The target was the general secretion pathway GspH domain-containing protein from Candidatus Bathyarchaeota, possibly just one domain of it.

Target sequence: MASEATTYFYTLLALGVIGLMITASFEAHAMDLRTASGKRELKGLLEAIASEGAELIALAEATDASSRVCLRLPGTLGNIRWWARLASDSTGAWVEGGLGDPWEGRPELRVELPWNVSVSGTYEGGVGTLSLSCSRQGSDIMLILGKWEAG

Starting binder sequence: SDEARRRSGWSLAFEDPSPGRRLVYLEFGGPISAESFERSIRYFEKALAAGKASPLMEAALELLAAQASEEERPRARDIYDRVRRAQ

Predicted complex (target, then binder):
């Protein structure tokens, strides 16, 4: 029969192992929740950028006006940085973005723009204030995403 | 706020009070054609009917009315007033 000291030892080790497993499981679930929340918020930010872009494009088509707006958006999503970029191909234009660094080049989400217009530019969350500029170049409309700069 | 609003000739700058707080600058490149005026009116009428009045729309209409001909100005003013009331 094992001694009472030996039994205590194994009991303490077992409780320690269980505690570590519970802690690791909680940390994993907490990380999953932050990532899911970050993606949900990212979609909202990309939709806001797309909505603003769409309004500026429609205004430029209708009135021939050039426009420039800035938006104050959160710099991080649940402690994770984010980025957005305007992109296009032969079928259309969209706002794309992701969590983390933009130079990794892997968008996680995209939101379509309903126009086939010239687009360009990237914005890093928290690096200055977001700017959208829309102008007409001949018969073409150009939308540019970037950082707001005075002047 | 009206004090944050500035207009000169073919341009207008203002601070939009909408959520997310934005600085807006609008500019025409020159006189607006009759064709562009008609397109603009149709666009704003559709947007207003859809309940989409906004400070950007109000600013664009202010600039449009300032550039409109004597004949066209009442139409732009009517829509402008309706957009202001819908906000």
């Amino acid at each position: 029969m094992a001694s009472e000291a030996t039994t205590y030892f194994y009991t303490l080790l077992a409780l320690g192992v269980i505690g570590l497993m519970i802690t690791a499981s909680f940390e994993a679930h907490a990380m999953d929740l932050r990532t899911a929340s970050g993606k949900r918020e990212l979609k909202g930010l990309l939709e806001a950028i797309a909505s603003e872009g769409a309004e500026l494009i429609a205004l430029a088509e209708a009135t021939d006006a050039s426009s420039r707006v800035c938006l104050r958006l959160p710099g991080t999503l649940g402690n994770i940085r984010w980025w957005a970029r305007l992109a296009s191909d032969s079928t259309g234009a969209w706002v794309e973005g992701g969590l983390g660094d933009p130079w990794e080049g892997r968008p996680e989400l995209r939101v379509e723009l309903p126009w086939n217009v010239s687009v360009s530019g990237t914005y890093e969350g928290g690096v200055g204030t977001l700017s959208l500029s829309c102008s007409r170049q001949g018969s073409d409309i150009m939308l540019i995403l970037g950082k707001w700069e005075a002047g | 706020s009206d004090e944050a609003r500035r207009r000169s000739g073919w341009s207008l700058a203002f601070e939009d009070p909408s959520p997310g707080r934005r600085l807006v600058y609008l500019e025409f490149g020159g006189p607006i054609s009759a064709e562009s005026f008609e397109r603009s009116i149709r666009y704003f009428e559709k947007a207003l009917a859809a309940g989409k009045a906004s400070p950007l729309m109000e600013a664009a209409l202010e600039l449009l009315a300032a550039q409109a001909s004597e004949e066209e100005r009442p139409r732009a003013r009517d829509i402008y007033d309706r957009v202001r009331r819908a906000q």

All structures and binding effects described here were predicted by computation, not measured in a laboratory.

Trial 1 made the change R39E in the binder's first helix. Predicted binding deteriorated sharply relative to the starting design, which remained the baseline. R39 had formed a salt bridge with target D64 and a hydrogen bond to the backbone of target E61, despite lying near the positive target R136. The variant could not be placed on the target with confidence. Glutamate cannot donate that hydrogen bond and would face D64 with a like charge, which probably outweighed any relief near R136.

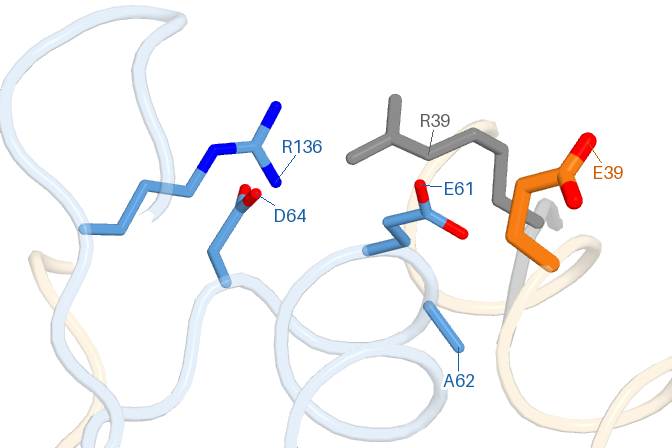
R39E near target E61, A62, D64 and R136, with the old side chain in gray, the new one in orange and target residues in blue. Each close-up shows one of several predicted models, with close polar atoms joined by dashes; the text follows the consensus of the predictions, so the two can differ.

Trial 2 combined R21K, E27K and R39A. Once these were made, the modelled interaction was severely undermined, and they were dropped. Binder R21, in a loop, had only grazed target C70, L71 and R72, while E27, in the third strand, had shared a backbone hydrogen bond with target S66. No reliable bound arrangement emerged. Alanine cannot reproduce the polar contacts of R39, making it a likely contributor, though the lysines could not be cleared.

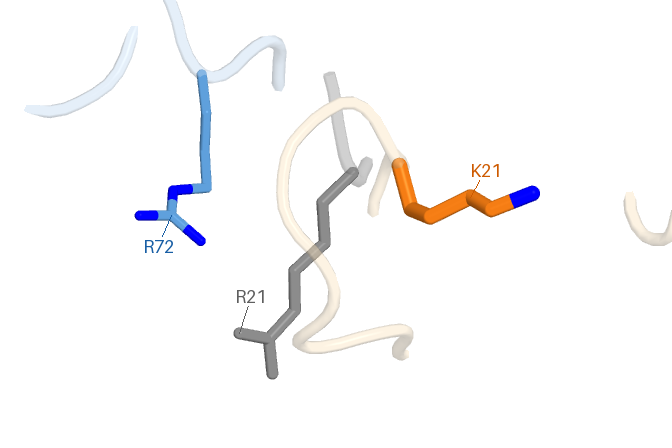
R21K beside target R72.

Trial 3, with L23P, P31R and L56Q, yielded a binder predicted to grip the target far less firmly than the baseline, and it was set aside. Binder L23 had paired its backbone with target C70 and rested against target W148. Binder L56, in the second helix, had leaned on target E55 and L59, while loop residue P31 had no lasting contact. The variant's placement was uncertain. Proline lacks the amide hydrogen used in strand pairing, and glutamine is a polar partner for a leucine, so either could have done harm.

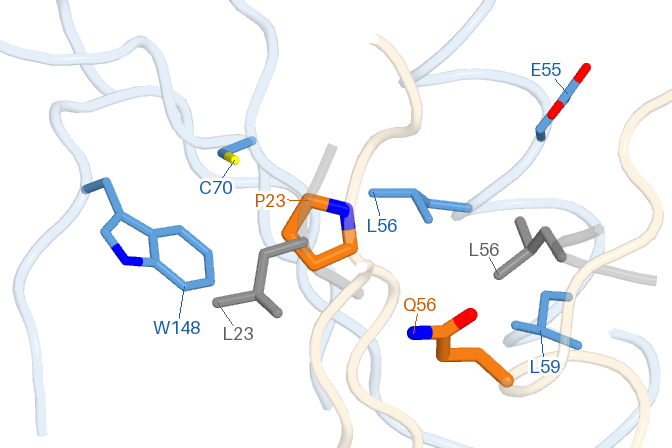
L23P and L56Q with target E55, L56, L59, C70 and W148.

Trial 4 introduced R22Q, Y25E and G29P. Together they improved predicted affinity and became the new baseline. In the binder's third strand, R22 had only brushed target C70, whereas Q22 formed a backbone hydrogen bond with it and lay against target R72. E25 kept the tyrosine's backbone pairing with target R68, adding a salt bridge to it and side-chain contact with both R68 and W148. Loop residue P29 met target D64, where glycine had made no steady contact. Elsewhere, binder Y43 reached target L59, and R39 lost its hydrogen bond to target E61. Removing a positive charge near R72 and adding a negative one near R68 plausibly suited this arginine-bearing edge, but no change was tested alone.

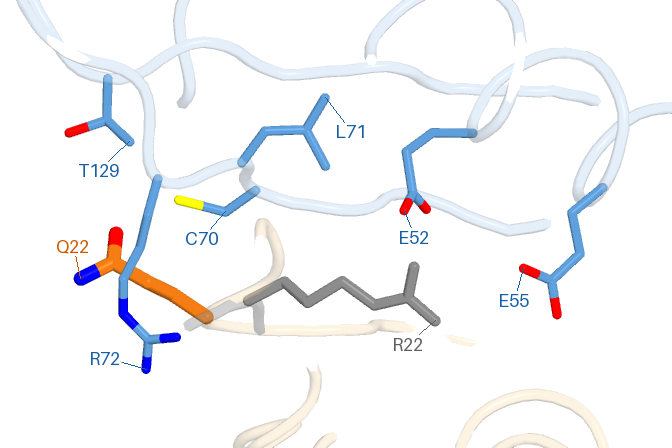
R22Q among target E52, E55, C70, L71, R72 and T129.

Trial 5 tested S18E and L23A. For this variant the computed affinity declined steeply, so the baseline stood. Binder loop position 18 had no stable contact before or after. A23 retained both the backbone bond to target C70 and contact with target W148. Binder L56 and A60 gained contacts with target L56 and L59, respectively, but binder S36 lost its hydrogen bond to target D64. Alanine presumably covered less of the tryptophan than leucine had, although the contacts alone did not explain so large a drop.

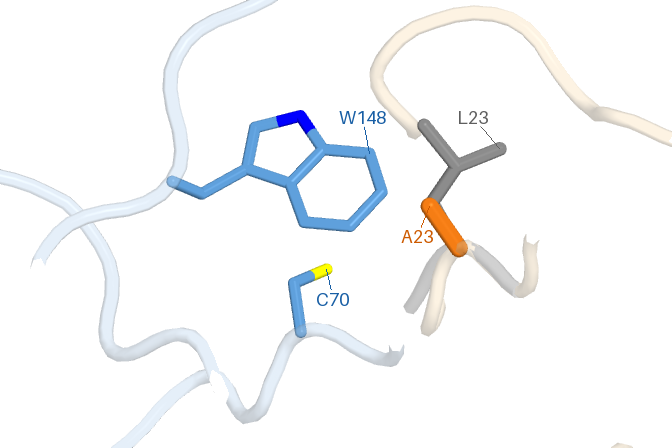
L23A next to target C70 and W148.

Trial 6 paired R39K with L56Y. Modelled binding deteriorated greatly, and neither was kept. In the baseline, binder R39 lay against target A62, hydrogen-bonded to its backbone and formed the salt bridge with target D64, while binder L56 touched target E55 and L59. The variant had no dependable docked position. Lysine keeps the charge but lacks arginine's reach and its fan of hydrogen-bond donors, and tyrosine may have been too bulky against the target helix. Either could have been responsible.

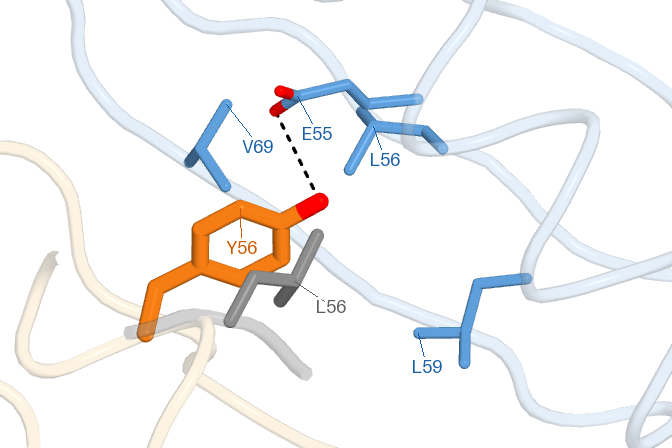
L56Y facing target E55, L56, L59 and V69.

Trial 7 made E27N alone. With it in place, the predicted interaction was preserved at about the baseline level, and E27 was retained. Asparagine kept the backbone pairing with target S66 and added another hydrogen bond to that residue, without evident benefit. This suggested that the position worked mainly through its backbone and did not need a negative charge.

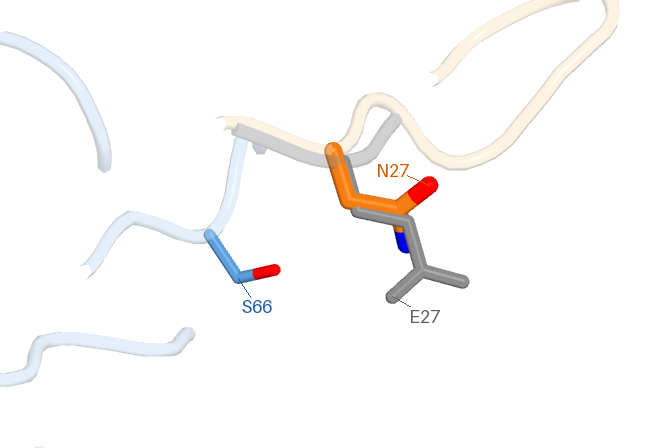
E27N alongside target S66.

Trial 8, with L23F and L56I, yielded a binder expected to grip the target more firmly, and it became the baseline. F23 kept the backbone bond to target C70 and the contact with target W148. Binder I56 stayed against target L59 but no longer against E55, and binder R39 regained its hydrogen bond to the backbone of target E61. An aromatic ring may cover tryptophan better than leucine does, consistent with the poor showing of the alanine variant, but the isoleucine could also have supplied the gain.

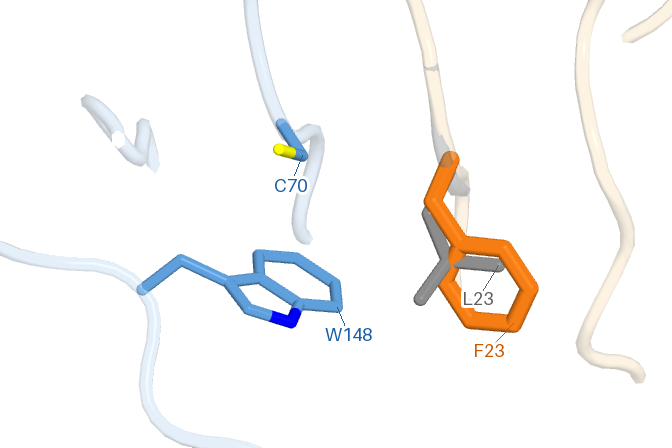
L23F with target C70 and W148.

Trial 9 brought together E27D, F28Q and I56V. The set greatly weakened predicted affinity and was discarded. D27 still paired with the backbone of target S66. Binder F28, in the loop after the strand, had covered target T63 and A65, but glutamine met only A65. V56 scarcely reached target E55 and L59, where isoleucine had sat against L59. Binder P29 also lost target D64, and Y43 lost target L59. Thinner hydrophobic cover over the target helix was a reasonable, though unisolated, explanation.

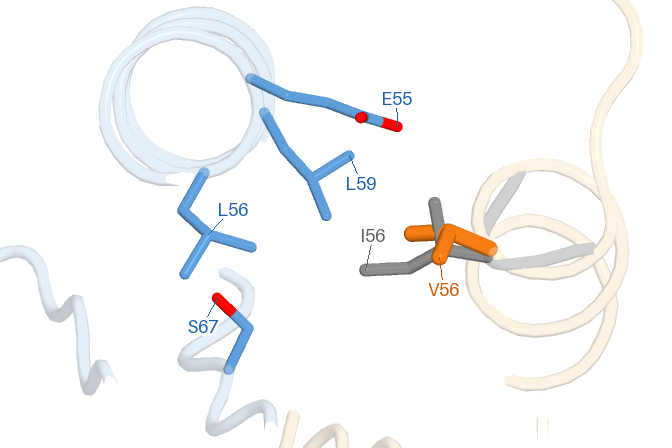
I56V near target E55, L56, L59 and S67.

Trial 10 made V24F in the binder's third strand. The variant's predicted affinity declined heavily, and valine stayed. Phenylalanine touched target V69 just as valine had, but binder Y43 lost contact with target L59. The larger ring probably crowded a space suited to a small side chain and disturbed the fit of the neighboring helix.

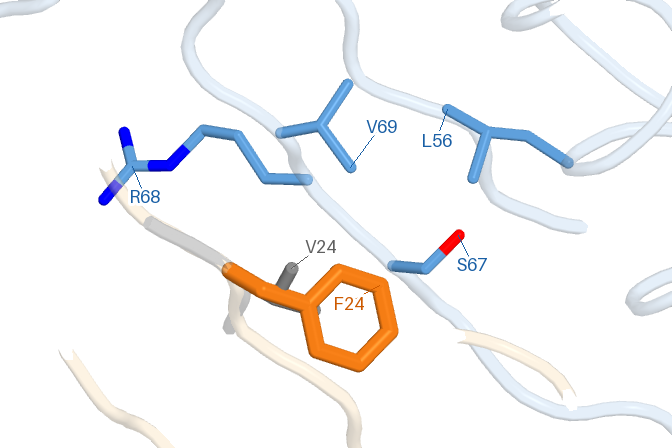
V24F amid target L56, S67, R68 and V69.

Trial 11 combined D16Q, E25L and Y43H. Computed binding deteriorated markedly, leaving the baseline unchanged. Binder loop position 16 lost its faint contact with target R72. L25 kept the backbone pairing with target R68 but gave up the salt bridge and the side-chain contacts with R68 and W148. In the first helix, H43 still met target A58 and A62, but not L59. Binder F23 and I56 gained contacts, while Q22 stopped resting against target C70 and S36 lost its bond to target D64. The missing charge pair and smaller ring were both plausible causes.

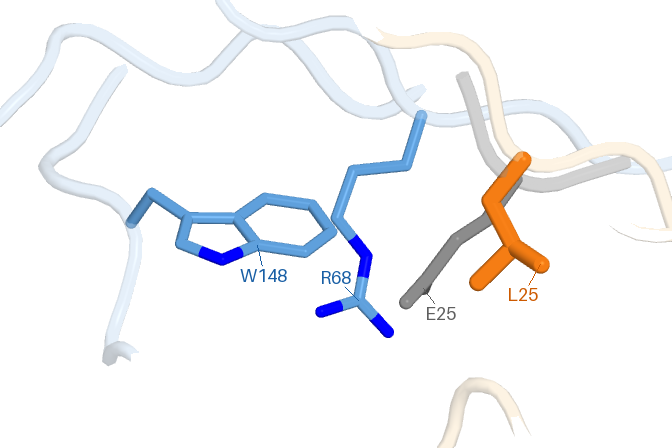
E25L beside target R68 and W148.

Trial 12 made I32P, in the loop before the binder's first helix. Once it was made, the modelled interaction was strengthened, and this design became the baseline. Neither residue had a steady contact with the target, so the contacts did not explain the gain. Proline may have stiffened the loop in a shape favorable for binding.

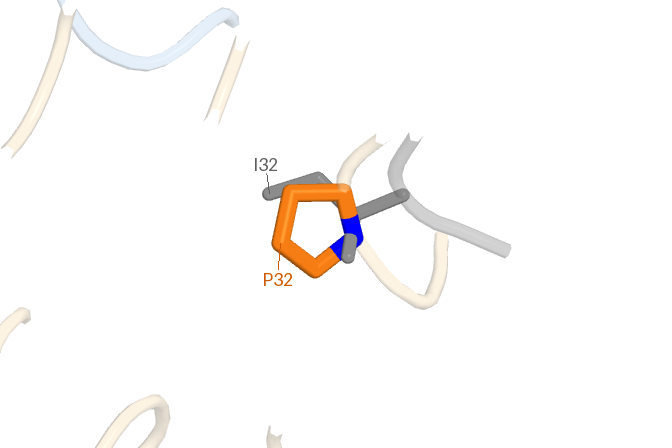
I32P, with no target residue close enough to be drawn.

Trial 13, with E25D, F28M and Y43K, yielded a binder predicted to hold the target much less firmly, and it was not adopted. D25 kept its charge and backbone pairing, yet lost the salt bridge with target R68 and the side-chain contacts with R68 and W148, suggesting that glutamate's length mattered. M28 preserved contact with target T63 and A65. K43 gained a salt bridge to target E61 and still touched A62, but left A58 and L59. Binder S36 lost target D64 and R39 lost target A62. New contacts from binder L26, I56 and A60 evidently did not compensate.

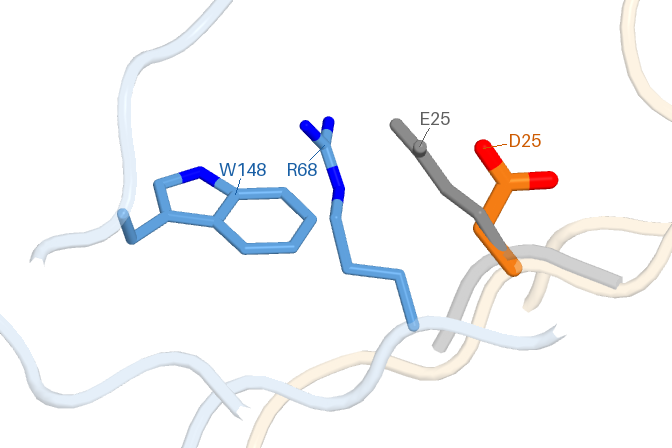
E25D with target R68 and W148.

Trial 14 introduced R21E, Q22V and V24D. They sharply weakened expected affinity and were rejected. In this baseline, binder R21 formed salt bridges with target E52 and E55 and a hydrogen bond with target R72, whereas E21 merely skimmed target C70. V22 still touched C70 but lost the backbone bond to it and the contact with R72. D24 hardly met target R68 and V69. Binder G20 also lost its pairing with target R72, E25 lost target W148, and S36 lost target D64. Reversing a charge beside an acidic patch and putting aspartate at a hydrophobic site probably both hurt.

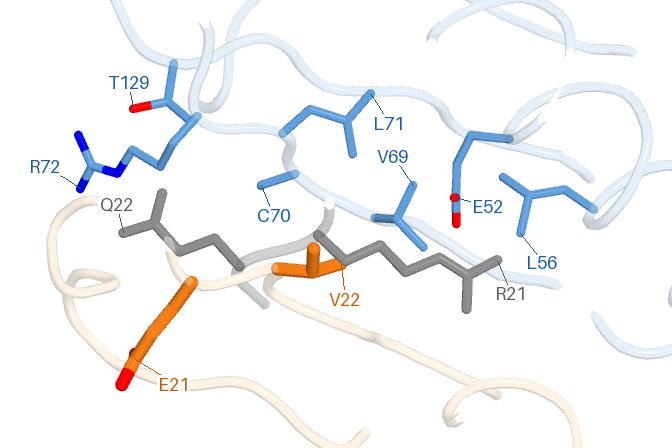
Q22V and R21E near target E52, L56, V69, C70, L71 and R72.

Trial 15 tested D16E and P17L, in the loop preceding the binder's third strand. For this variant the predicted affinity held steady, and the baseline was kept. Neither original residue had a persistent contact. E16 gained a hydrogen bond with target R72 and L17 lightly touched it, but these peripheral additions apparently counted for little.

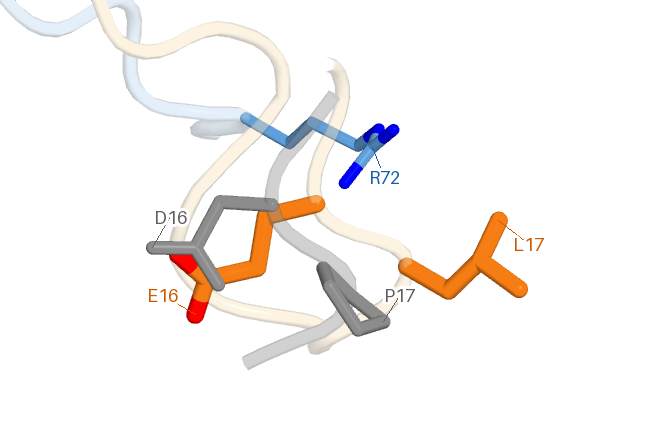
D16E and P17L by target R72.

Trial 16 combined F28L, A60M and Q67L. Modelled binding remained comparable, and the changes were not carried forward. Binder L28 touched target A65 but lost T63. In the second helix, M60 reached target L59, T63 and A65, where alanine had only grazed L59, and position 67 stayed clear of the target. Binder L26 gained target S67, while S54 lost its hydrogen bond to target E55 and I56 lost target L59. Methionine may have filled space vacated by the others, so that gains and losses roughly cancelled.

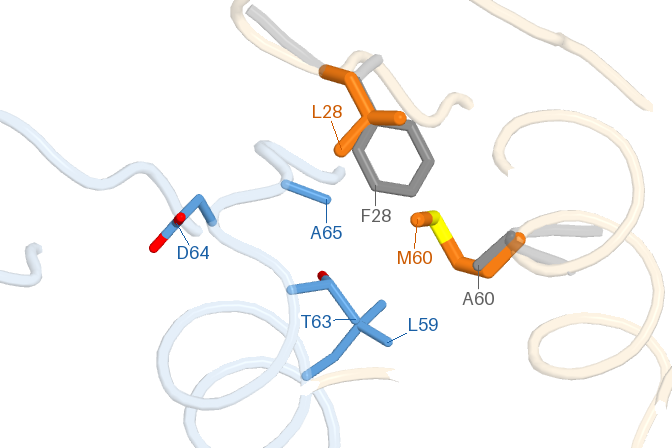
F28L and A60M with target L59, T63, D64 and A65.

The best design overall came from trial 12 and carried R22Q, L23F, Y25E, G29P, I32P and L56I. It was predicted to bind far better than the starting design, with a confidently modelled interface.

Final binder sequence: SDEARRRSGWSLAFEDPSPGRQFVELEFPGPPSAESFERSIRYFEKALAAGKASPIMEAALELLAAQASEEERPRARDIYDRVRRAQ

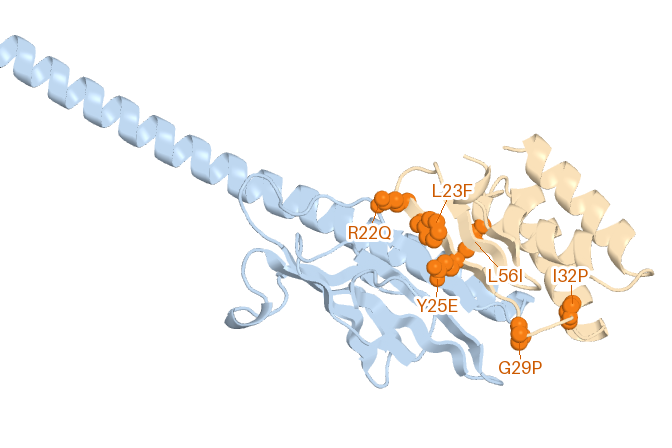
The whole final complex, with the target in pale blue, the binder in pale orange and the side chains that differ from the start as orange spheres.

Overall, the predictions favored a binder whose residues 20 to 27 paired through the backbone with target R72, C70, R68 and S66. Along that stretch they favored arginine at 21 for target E52 and E55, glutamine at 22, a large hydrophobic residue at 23 against target W148, a compact valine at 24 against target V69, and glutamate at 25 to reach target R68. Position 27 accepted asparagine, and the following loop did well with prolines at 29 and 32.

Against the target helix, the predictions favored hydrophobic cover of A58, L59, A62 and T63 from binder F28, Y43, F44 and I56, with R39 and S36 engaging target D64. The clearest things to avoid, each tested alone, were an acid at 39 and a bulky ring at 24. Evidence from combined changes also argued against other replacements of R39, proline or alanine at 23, acids at 21 or 24, leucine or aspartate at 25, histidine or lysine at 43, and glutamine, tyrosine or valine at 56.